The target is a MoaF-like domain-containing protein from Cytophagales, possibly a single domain of it: MKLLSIVAMLLTTATALAQTPANSSAVQNKVWHYSLSGYEVDMTYLSDTTLRWQDKTRDETDPCKTHRLSDHTLLVGWYESDKTFVSLYSDFATGEAYCHVFRPDGKIIPMKGTLVPKK

The starting antibody Fv, numbered sequentially along each chain, is: VH: EVQLVESGGGLVQPGGSLRLSCAASGFTLSSGSMHWVRQAPGKGLEWVAYILLDTGDTSYADSVKGRFTISADTSKNTAYLQMNSLRAEDTAVYYCARYYYTNDELRGYWGQGTLVTVSS VL: DIQMTQSPSSLSASVGDRVTITCRASQSIYKSLAWYQQKPGKAPKLLIYSADSLQSGVPSRFSGSRSGTDFTLTISSLQPEDFATYYCQQDDFISFTFGQGTKVEIK

Predicted starting complex, target first:
């Protein structure tokens, strides 16, 4: 009786291991416009490991790390080419965004705001 | 019309205190950055402090850390610089400046400045 | 921290001269650089933003350019009203660094 239950638990844990992919087709390869504490930037999530960000003065494609926190929320971290690190939380359902910007001099700058799809 | 108007400058003795105000009109102070920049007589421009209006994050130049405090009251559409333990080297024209995007371009707007003189 | 090294600190020129002022950033700032003009007793006036974009109402004789971390303000034909002090500034949203200024004087 108990041996059969143990086998069933092992089978169910093996079948329930995969997370949903961090970037869905609703998010990936689309341009998202962020306004963070008055700073404006466009984000394109090319894959779970690559993003492009651009503002009026910069256009940069960087490696990133992605956590899919829910069906509509991402936590993405990356280094910019100047060694600034960004941790960005995005809720694609509500349009809320939060980030911490880690400057090379050790300052941590909290920013918050919104995101919307760009046509 | 977007305007920033500084006030509160004047003559003060060393060790004294002064509070500068930066009143905004033509837009609402709800997000973006506000800065204080000063210029000593015959010298260049020196950044003093910023505040991010929606998070309250602040930063200061080393020359003023621990003596100056930047703040804002969004209900009064006004930013402030509280200056304590004033020194002769703090003598300058103090400008406030705001940076924000318009038509996807970053734009800086500056006030006219207010003079602070720290003298015995 | 990013340092902005501006040169020359002063120059003398005649009306009609081509004037070039340079500014070097200590690390890459892409196009996040502004040029300001300041006359005595006045607030700085924005001339150029995003390294090479002319502010509305500024005469077309003013131009900006970038090569890597080197930035240039050019006045193609100096006018009497252009005798002033010029500053470069890193105009990153939260990071503000000024060059030391270049005074342009009548020869």
């Amino acid at each position: 009786m108990k041996l059969l239950s143990i086998v069933a638990m092992l089978l169910t844990t093996a079948t329930a291991l995969a997370q949903t992919p961090a970037n869905s087709s609703a998010v990936q390869n689309k341009v998202w416009h962020y306004s963070l504490s008055g700073y404006e930037v466009d984000m394109t999530y090319l894959s779970d490991t690559t993003l492009r960000w651009q503002d009026k003065t910069r256009d940069e494609t960087d490696p990133c790390k992605t956590h899919r926190l829910s069906d509509h929320t991402l936590l993405v971290g990356w280094y910019e080419s100047d060694k600034t690190f960004v941790s960005l939380y995005s809720d694609f359902a509500t349009g809320e965004a939060y980030c911490h910007v880690f400057r090379p001099d050790g300052k941590i700058i909290p920013m918050k705001g919104t995101l919307v799809p760009k046509k | 019309e977007v305007q920033l108007v500084e006030s509160g400058g004047g003559l003060v003795q060393p060790g004294g205190s002064l509070r500068l105000s930066c009143a905004a009109s033509g837009f609402t102070l709800s997000s973006g950055s506000m800065h204080w920049v000063r210029q000593a007589p015959g010298k260049g421009l020196e950044w003093v402090a910023y505040i991010l209006l929606d998070t309250g994050d602040t930063s200061y130049a080393d020359s003023v850390k621990g003596r100056f405090t930047i703040s804002a009251d969004t209900s009064k559409n006004t930013a402030y610089l509280q200056m304590n333990s004033l020194r002769a080297e703090d003598t300058a024209v103090y400008y406030c400046a705001r940076y924000y995007y318009t038509n996807d371009e970053l734009r800086g707007y500056w006030g006219q400045g207010t003079l602070v003189t720290v003298s015995s | 921290d990013i340092q902005m090294t501006q040169s020359p600190s002063s120059l003398s020129a005649s009306v009609g001269d081509r004037v070039t002022i340079t500014c070097r950033a200590s690390q890459s700032i892409y196009k996040s650089l502004a040029w300001y003009q300041q006359k005595p007793g006045k607030a700085p006036k924005l001339l150029i933003y995003s390294a090479d974009s002319l502010q509305s109402g500024v005469p077309s004789r003013f131009s900006g350019s970038r090569s890597g971390t080197d930035f240039t303000l050019t006045i193609s034909s100096l006018q009497p009203e252009d005798f002033a002090t010029y500053y470069c500034q890193q105009d990153d949203f939260i990071s503000f660094t000024f060059g030391q200024g270049t005074k342009v004087e009548i020869k």

All structures and outcomes here are computed predictions about the interface, and none is a laboratory measurement.

What does heavy-chain N103L do to the starting design? This asparagine lies in CDR-H3. Its contacts are unknown, because the starting antibody has no reliable placement on the target.

Result: The design ranks lower, and the start remains the running best. The leucine version cannot be placed reliably either, so contacts offer no explanation.

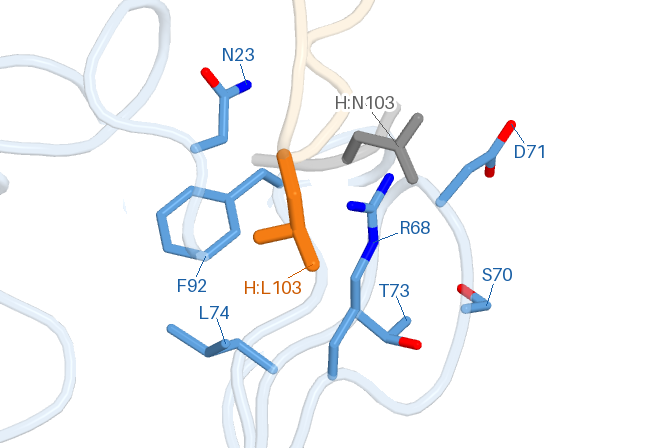
Heavy-chain N103L with target R68, S70, D71 and L74, the old binder overlaid on the new pose; close-ups show the old side chain in gray, the new in orange and target residues in blue. Throughout, dashed lines are the polar contacts of just the one model drawn; a bond that most other predictions lack is treated as absent in the text.

How does heavy-chain D57T fare? The replacement exchanges an acidic CDR-H2 residue, whose partners are likewise unknown, for a small neutral one.

Result: Predicted binding is reduced, and the start is kept. The binding position stays uncertain, so the loss cannot be traced to an interaction.

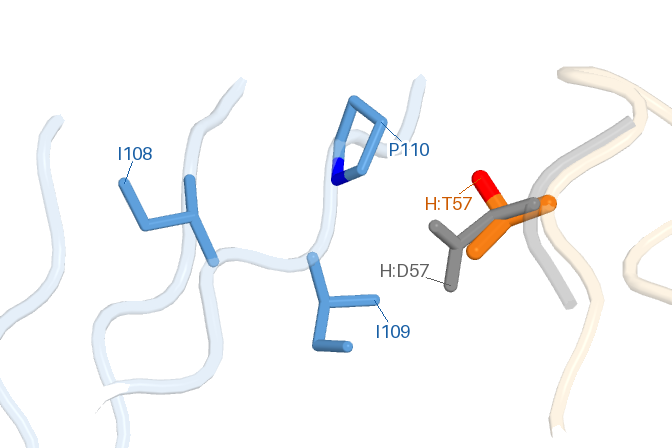
Heavy-chain D57T with target I108, I109 and P110.

What if a CDR-H2 acid keeps its charge but grows by one methylene, as in heavy-chain D54E? Again, the old residue has no established contacts.

Result: This design also ranks lower than the start and is dropped. No dependable arrangement emerges to show why the longer side chain does worse.

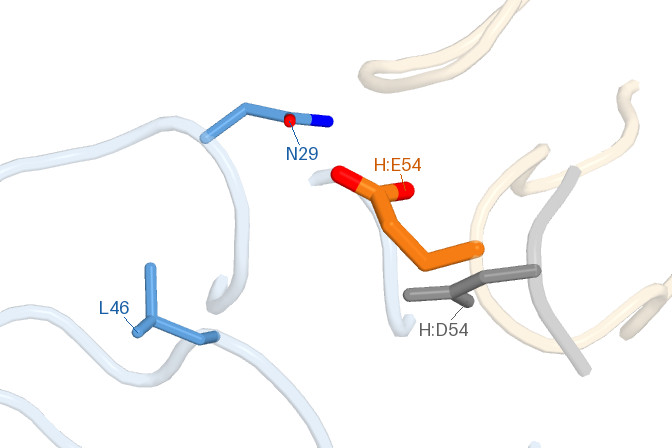
Heavy-chain D54E with target N29 and L46, the old binder overlaid on the new pose.

What follows from light-chain Y30F? It removes the hydroxyl from a CDR-L1 tyrosine with no known partner on the target.

Result: The design is predicted to bind more tightly and becomes the running best. The antibody now has a defined position, with F30 against R58 in a target loop. An aromatic ring can lie along an arginine side chain, and the hydroxyl may have been costly to accommodate there. Without a reliable tyrosine structure, that remains a guess.

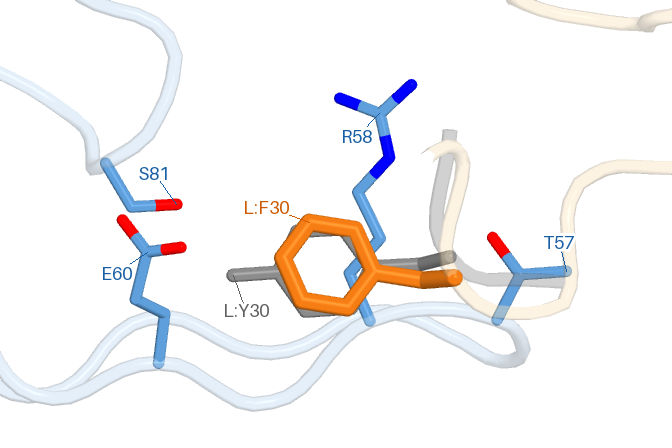
Light-chain Y30F with target T57, R58, E60 and S81.

What happens when heavy-chain S31D is combined with light-chain F30L and F93L? S31 in CDR-H1 only grazes target S37 and G38, F30 rests on target R58, and F93 in CDR-L3 lies against target G38, Y39 and M111.

Result: Predicted binding is greatly reduced, so none of the three is kept. The antibody loses its defined position. Removing two contacting rings is a plausible cause, but the added charge could also matter, and this design cannot separate them.

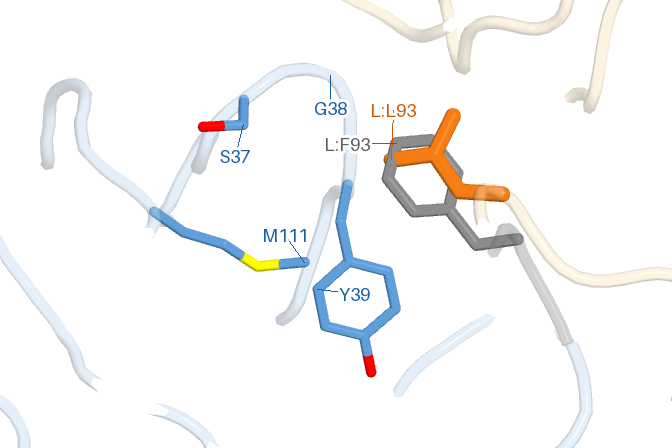
Light-chain F93L, one of the three replacements, with target S37, G38, Y39 and M111.

What is the effect of light-chain I94T? In the running best, this CDR-L3 isoleucine touches I109 on a target strand.

Result: The design ranks far lower and is set aside. Its placement is too uncertain to assign contacts. The shorter threonine may give up the I109 contact without providing a useful interaction in exchange.

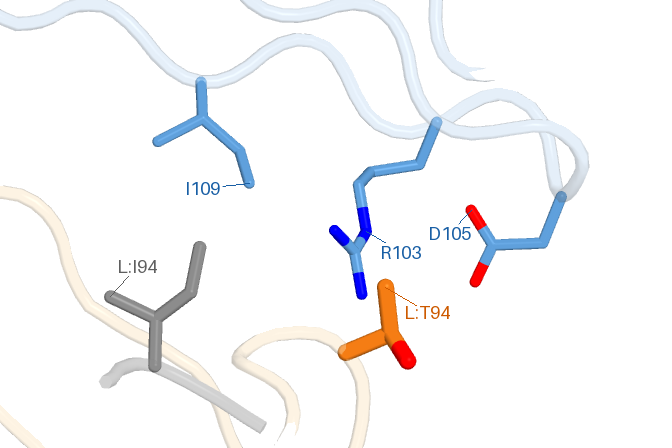
Light-chain I94T with target R103, D105 and I109, overlaid on the earlier pose.

How does light-chain F93L behave on its own? It puts a branched hydrophobic side chain in place of the ring that meets target G38, Y39 and M111.

Result: The replacement is expected to reduce affinity, and F93 stays. The docking again becomes unreliable. Leucine probably covers the tyrosine and methionine less well than a broad, flat ring does. The loss is smaller than with all three replacements, suggesting that heavy-chain S31D, light-chain F30L or both added to that earlier drop.

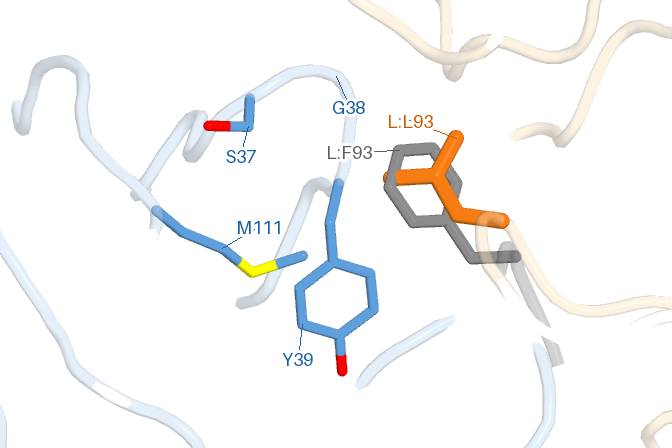
Light-chain F93L with target S37, G38, Y39 and M111.

What does light-chain K31S change? This CDR-L1 lysine presses against target T57, and the two residues share a hydrogen bond between their backbones.

Result: The design is predicted to bind much more weakly, so K31 is retained. No trustworthy pose remains. Serine could make the same backbone bond, which suggests that the lysine side chain matters, whether through packing, charge or its influence on the loop.

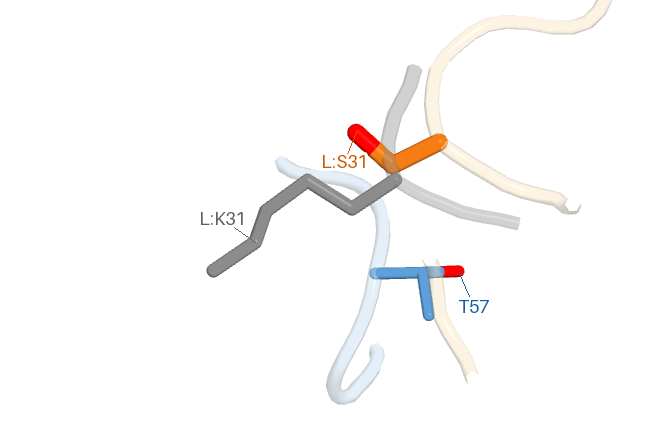
Light-chain K31S with target T57, overlaid on the earlier pose.

How does light-chain F93T compare with the running best? Here a small polar residue replaces the phenylalanine lying on target G38, Y39 and M111.

Result: It ranks far lower and is discarded, with no settled position on the target. The order at this site is phenylalanine, then leucine, then threonine, which fits a preference for a large nonpolar surface.

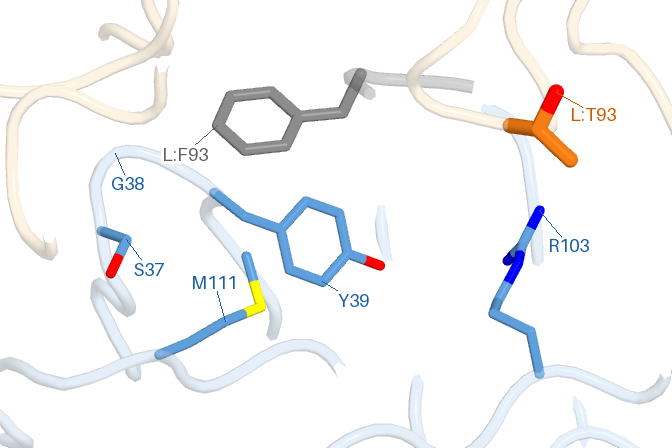
Light-chain F93T with target G38, Y39, R103 and M111.

What comes of pairing heavy-chain D57F with light-chain S32A? D57 forms a salt bridge with target K107 and touches target P110. S32, in CDR-L1, hydrogen-bonds to target T57.

Result: The pair is predicted to stabilize the complex greatly, and this design becomes the running best. Heavy-chain F57 now lies on target I109 and P110, while light-chain A32 makes a packing contact with target T57. The antibody shifts, bringing light-chain S50 against target K56. It also loses a backbone hydrogen bond from heavy-chain T58 to target K107 and the contact of light-chain F93 with target G38. Two like-charge pairs appear, heavy-chain K65 near target K107 and heavy-chain D104 near target E40.

Covering exposed isoleucine and proline with a ring may be worth more than a surface salt bridge, which competes with water. The small threonine tried earlier at heavy-chain position 57 could not offer that coverage. Still, neither replacement is tested alone, so the gain belongs to the pair.

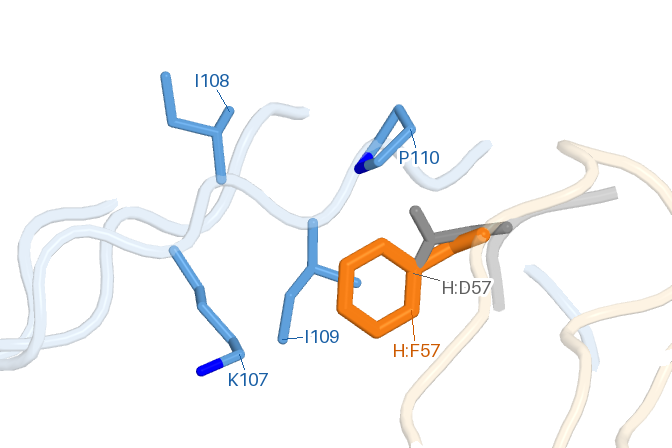
Heavy-chain D57F with target K107, I108, I109 and P110.

What does heavy-chain N103L do in this new background? In the running best, N103 makes no consistent contact with the target.

Result: Predicted binding is sharply reduced, and the replacement is not adopted. The model can no longer place the antibody with confidence. Lost contacts do not explain this, although a change in the shape of CDR-H3 might.

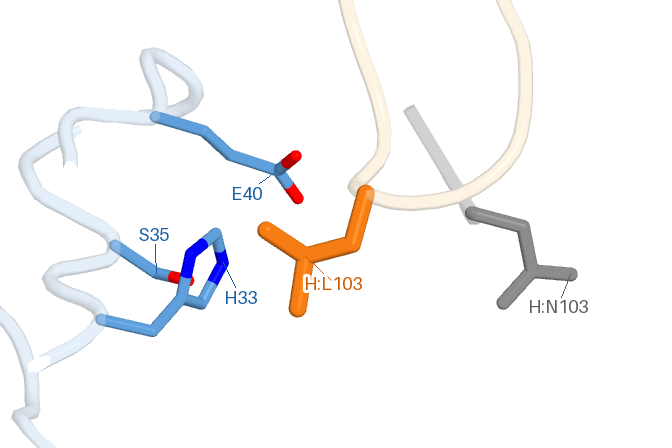
Heavy-chain N103L with target H33, S35 and E40, overlaid on the earlier pose.

How is the interface affected by heavy-chain L52Y? This CDR-H2 leucine sits against target M111.

Result: The replacement is predicted to destabilize the complex severely, so L52 stays. The tyrosine design has no dependable pose. Its longer, rigid side chain may crowd a space that leucine already fills.

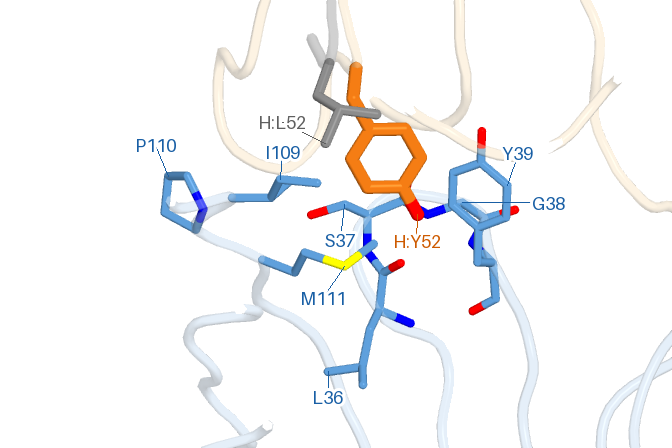
Heavy-chain L52Y with target Y39, I109, P110 and M111, overlaid on the earlier pose.

What happens when heavy-chain N103L comes with heavy-chain R107E and light-chain Y49L? N103 and R107 are in CDR-H3 and Y49 is in the framework. None of them touches the target consistently.

Result: The combination ranks higher and is carried forward as the running best. Heavy-chain L103 contacts target H33, E40, V41 and D55 and makes a backbone hydrogen bond to E40. Light-chain L49 touches target T57, while heavy-chain E107 has no lasting contact. As the pose shifts, heavy-chain Y100 reaches target E40. Heavy-chain Y101 leaves target K56, settles on target Y39 and pairs its backbone with that of target G38. Both like-charge pairs noted above disappear.

CDR-H3 thus runs along the target strand that carries Y39 to V41. Since N103L alone ranks lower in both earlier backgrounds, one or both companion replacements seem to matter, perhaps by letting the loop take this path. Their separate shares are unknown.

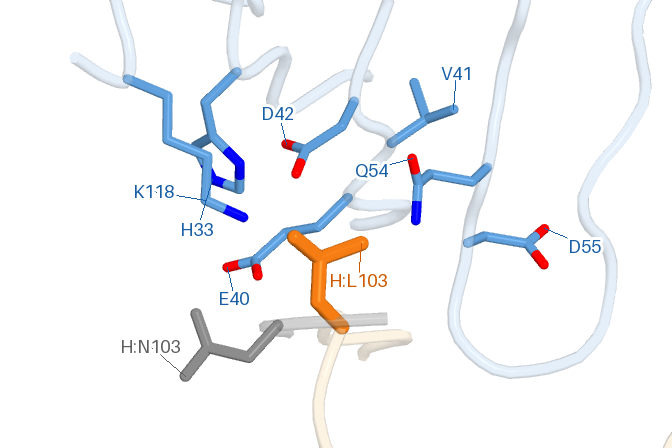
Heavy-chain N103L with target H33, E40, V41 and D55, the old binder overlaid on the new pose.

What does light-chain I94D do? In the current pose, the isoleucine touches target R103 and K107 as well as I109.

Result: The replacement is expected to enhance affinity and gives a new running best. D94 stays against R103 and K107 and forms a salt bridge with R103, although it also lies near the acidic target D105. Light-chain F93 picks up the contact with target I109. Elsewhere, light-chain F30 gains target T57 and loses target D82, light-chain L49 moves from target T57 to K56, and heavy-chain E105 leaves K56.

A carboxylate probably suits the two basic neighbours well enough to outweigh repulsion from D105. Neutral threonine could not form that salt bridge, though it was tried in a different background.

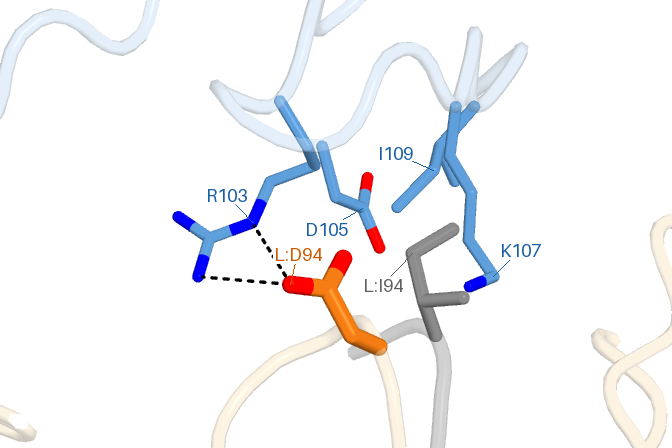
Light-chain I94D with target R103, D105, K107 and I109.

This design is the best overall, ranking far higher than the start and with a confidently modelled interface. It carries heavy-chain D57F, N103L and R107E and light-chain Y30F, S32A, Y49L and I94D: VH: EVQLVESGGGLVQPGGSLRLSCAASGFTLSSGSMHWVRQAPGKGLEWVAYILLDTGFTSYADSVKGRFTISADTSKNTAYLQMNSLRAEDTAVYYCARYYYTLDELEGYWGQGTLVTVSS VL: DIQMTQSPSSLSASVGDRVTITCRASQSIFKALAWYQQKPGKAPKLLILSADSLQSGVPSRFSGSRSGTDFTLTISSLQPEDFATYYCQQDDFDSFTFGQGTKVEIK

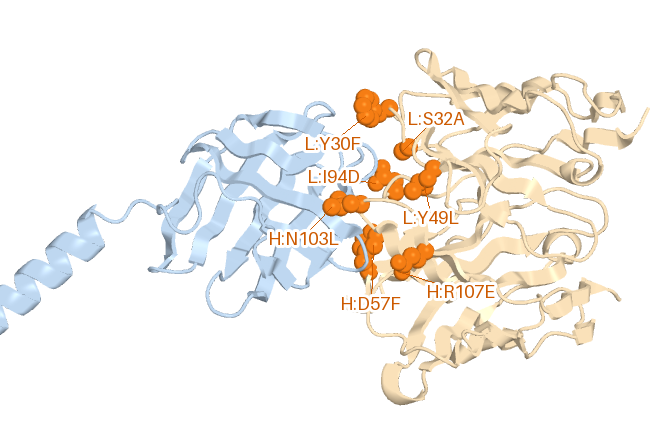
The whole final complex, with the target in pale blue, the binder in pale orange and side chains that differ from the start as orange spheres.

For this target, the predictions favor nonpolar cover over Y39 and I109 to M111, supplied by phenylalanines at light-chain 93 and heavy-chain 57. Beside that patch they favor acids, with light-chain D92 and D94 both forming salt bridges to target R103. Heavy-chain D54 and T55 add hydrogen bonds to target S37, K112 and P110.

Along target G38 to V41, the favored CDR-H3 pairs backbones through Y101 and packs through Y100 to L103, with that leucine favored only in combination with heavy-chain R107E and light-chain Y49L. The target loop from K56 to R58 takes packing from light-chain F30 and L49 and hydrogen bonds from light-chain S50 and S53.

The predictions argue against a smaller side chain at light-chain 93, serine at light-chain 31, threonine at light-chain 94, tyrosine at heavy-chain 52 and heavy-chain N103L on its own. Glutamate at heavy-chain 54 and threonine at heavy-chain 57 are also disfavored, though on weaker evidence, since both were tried before the antibody had a reliable pose.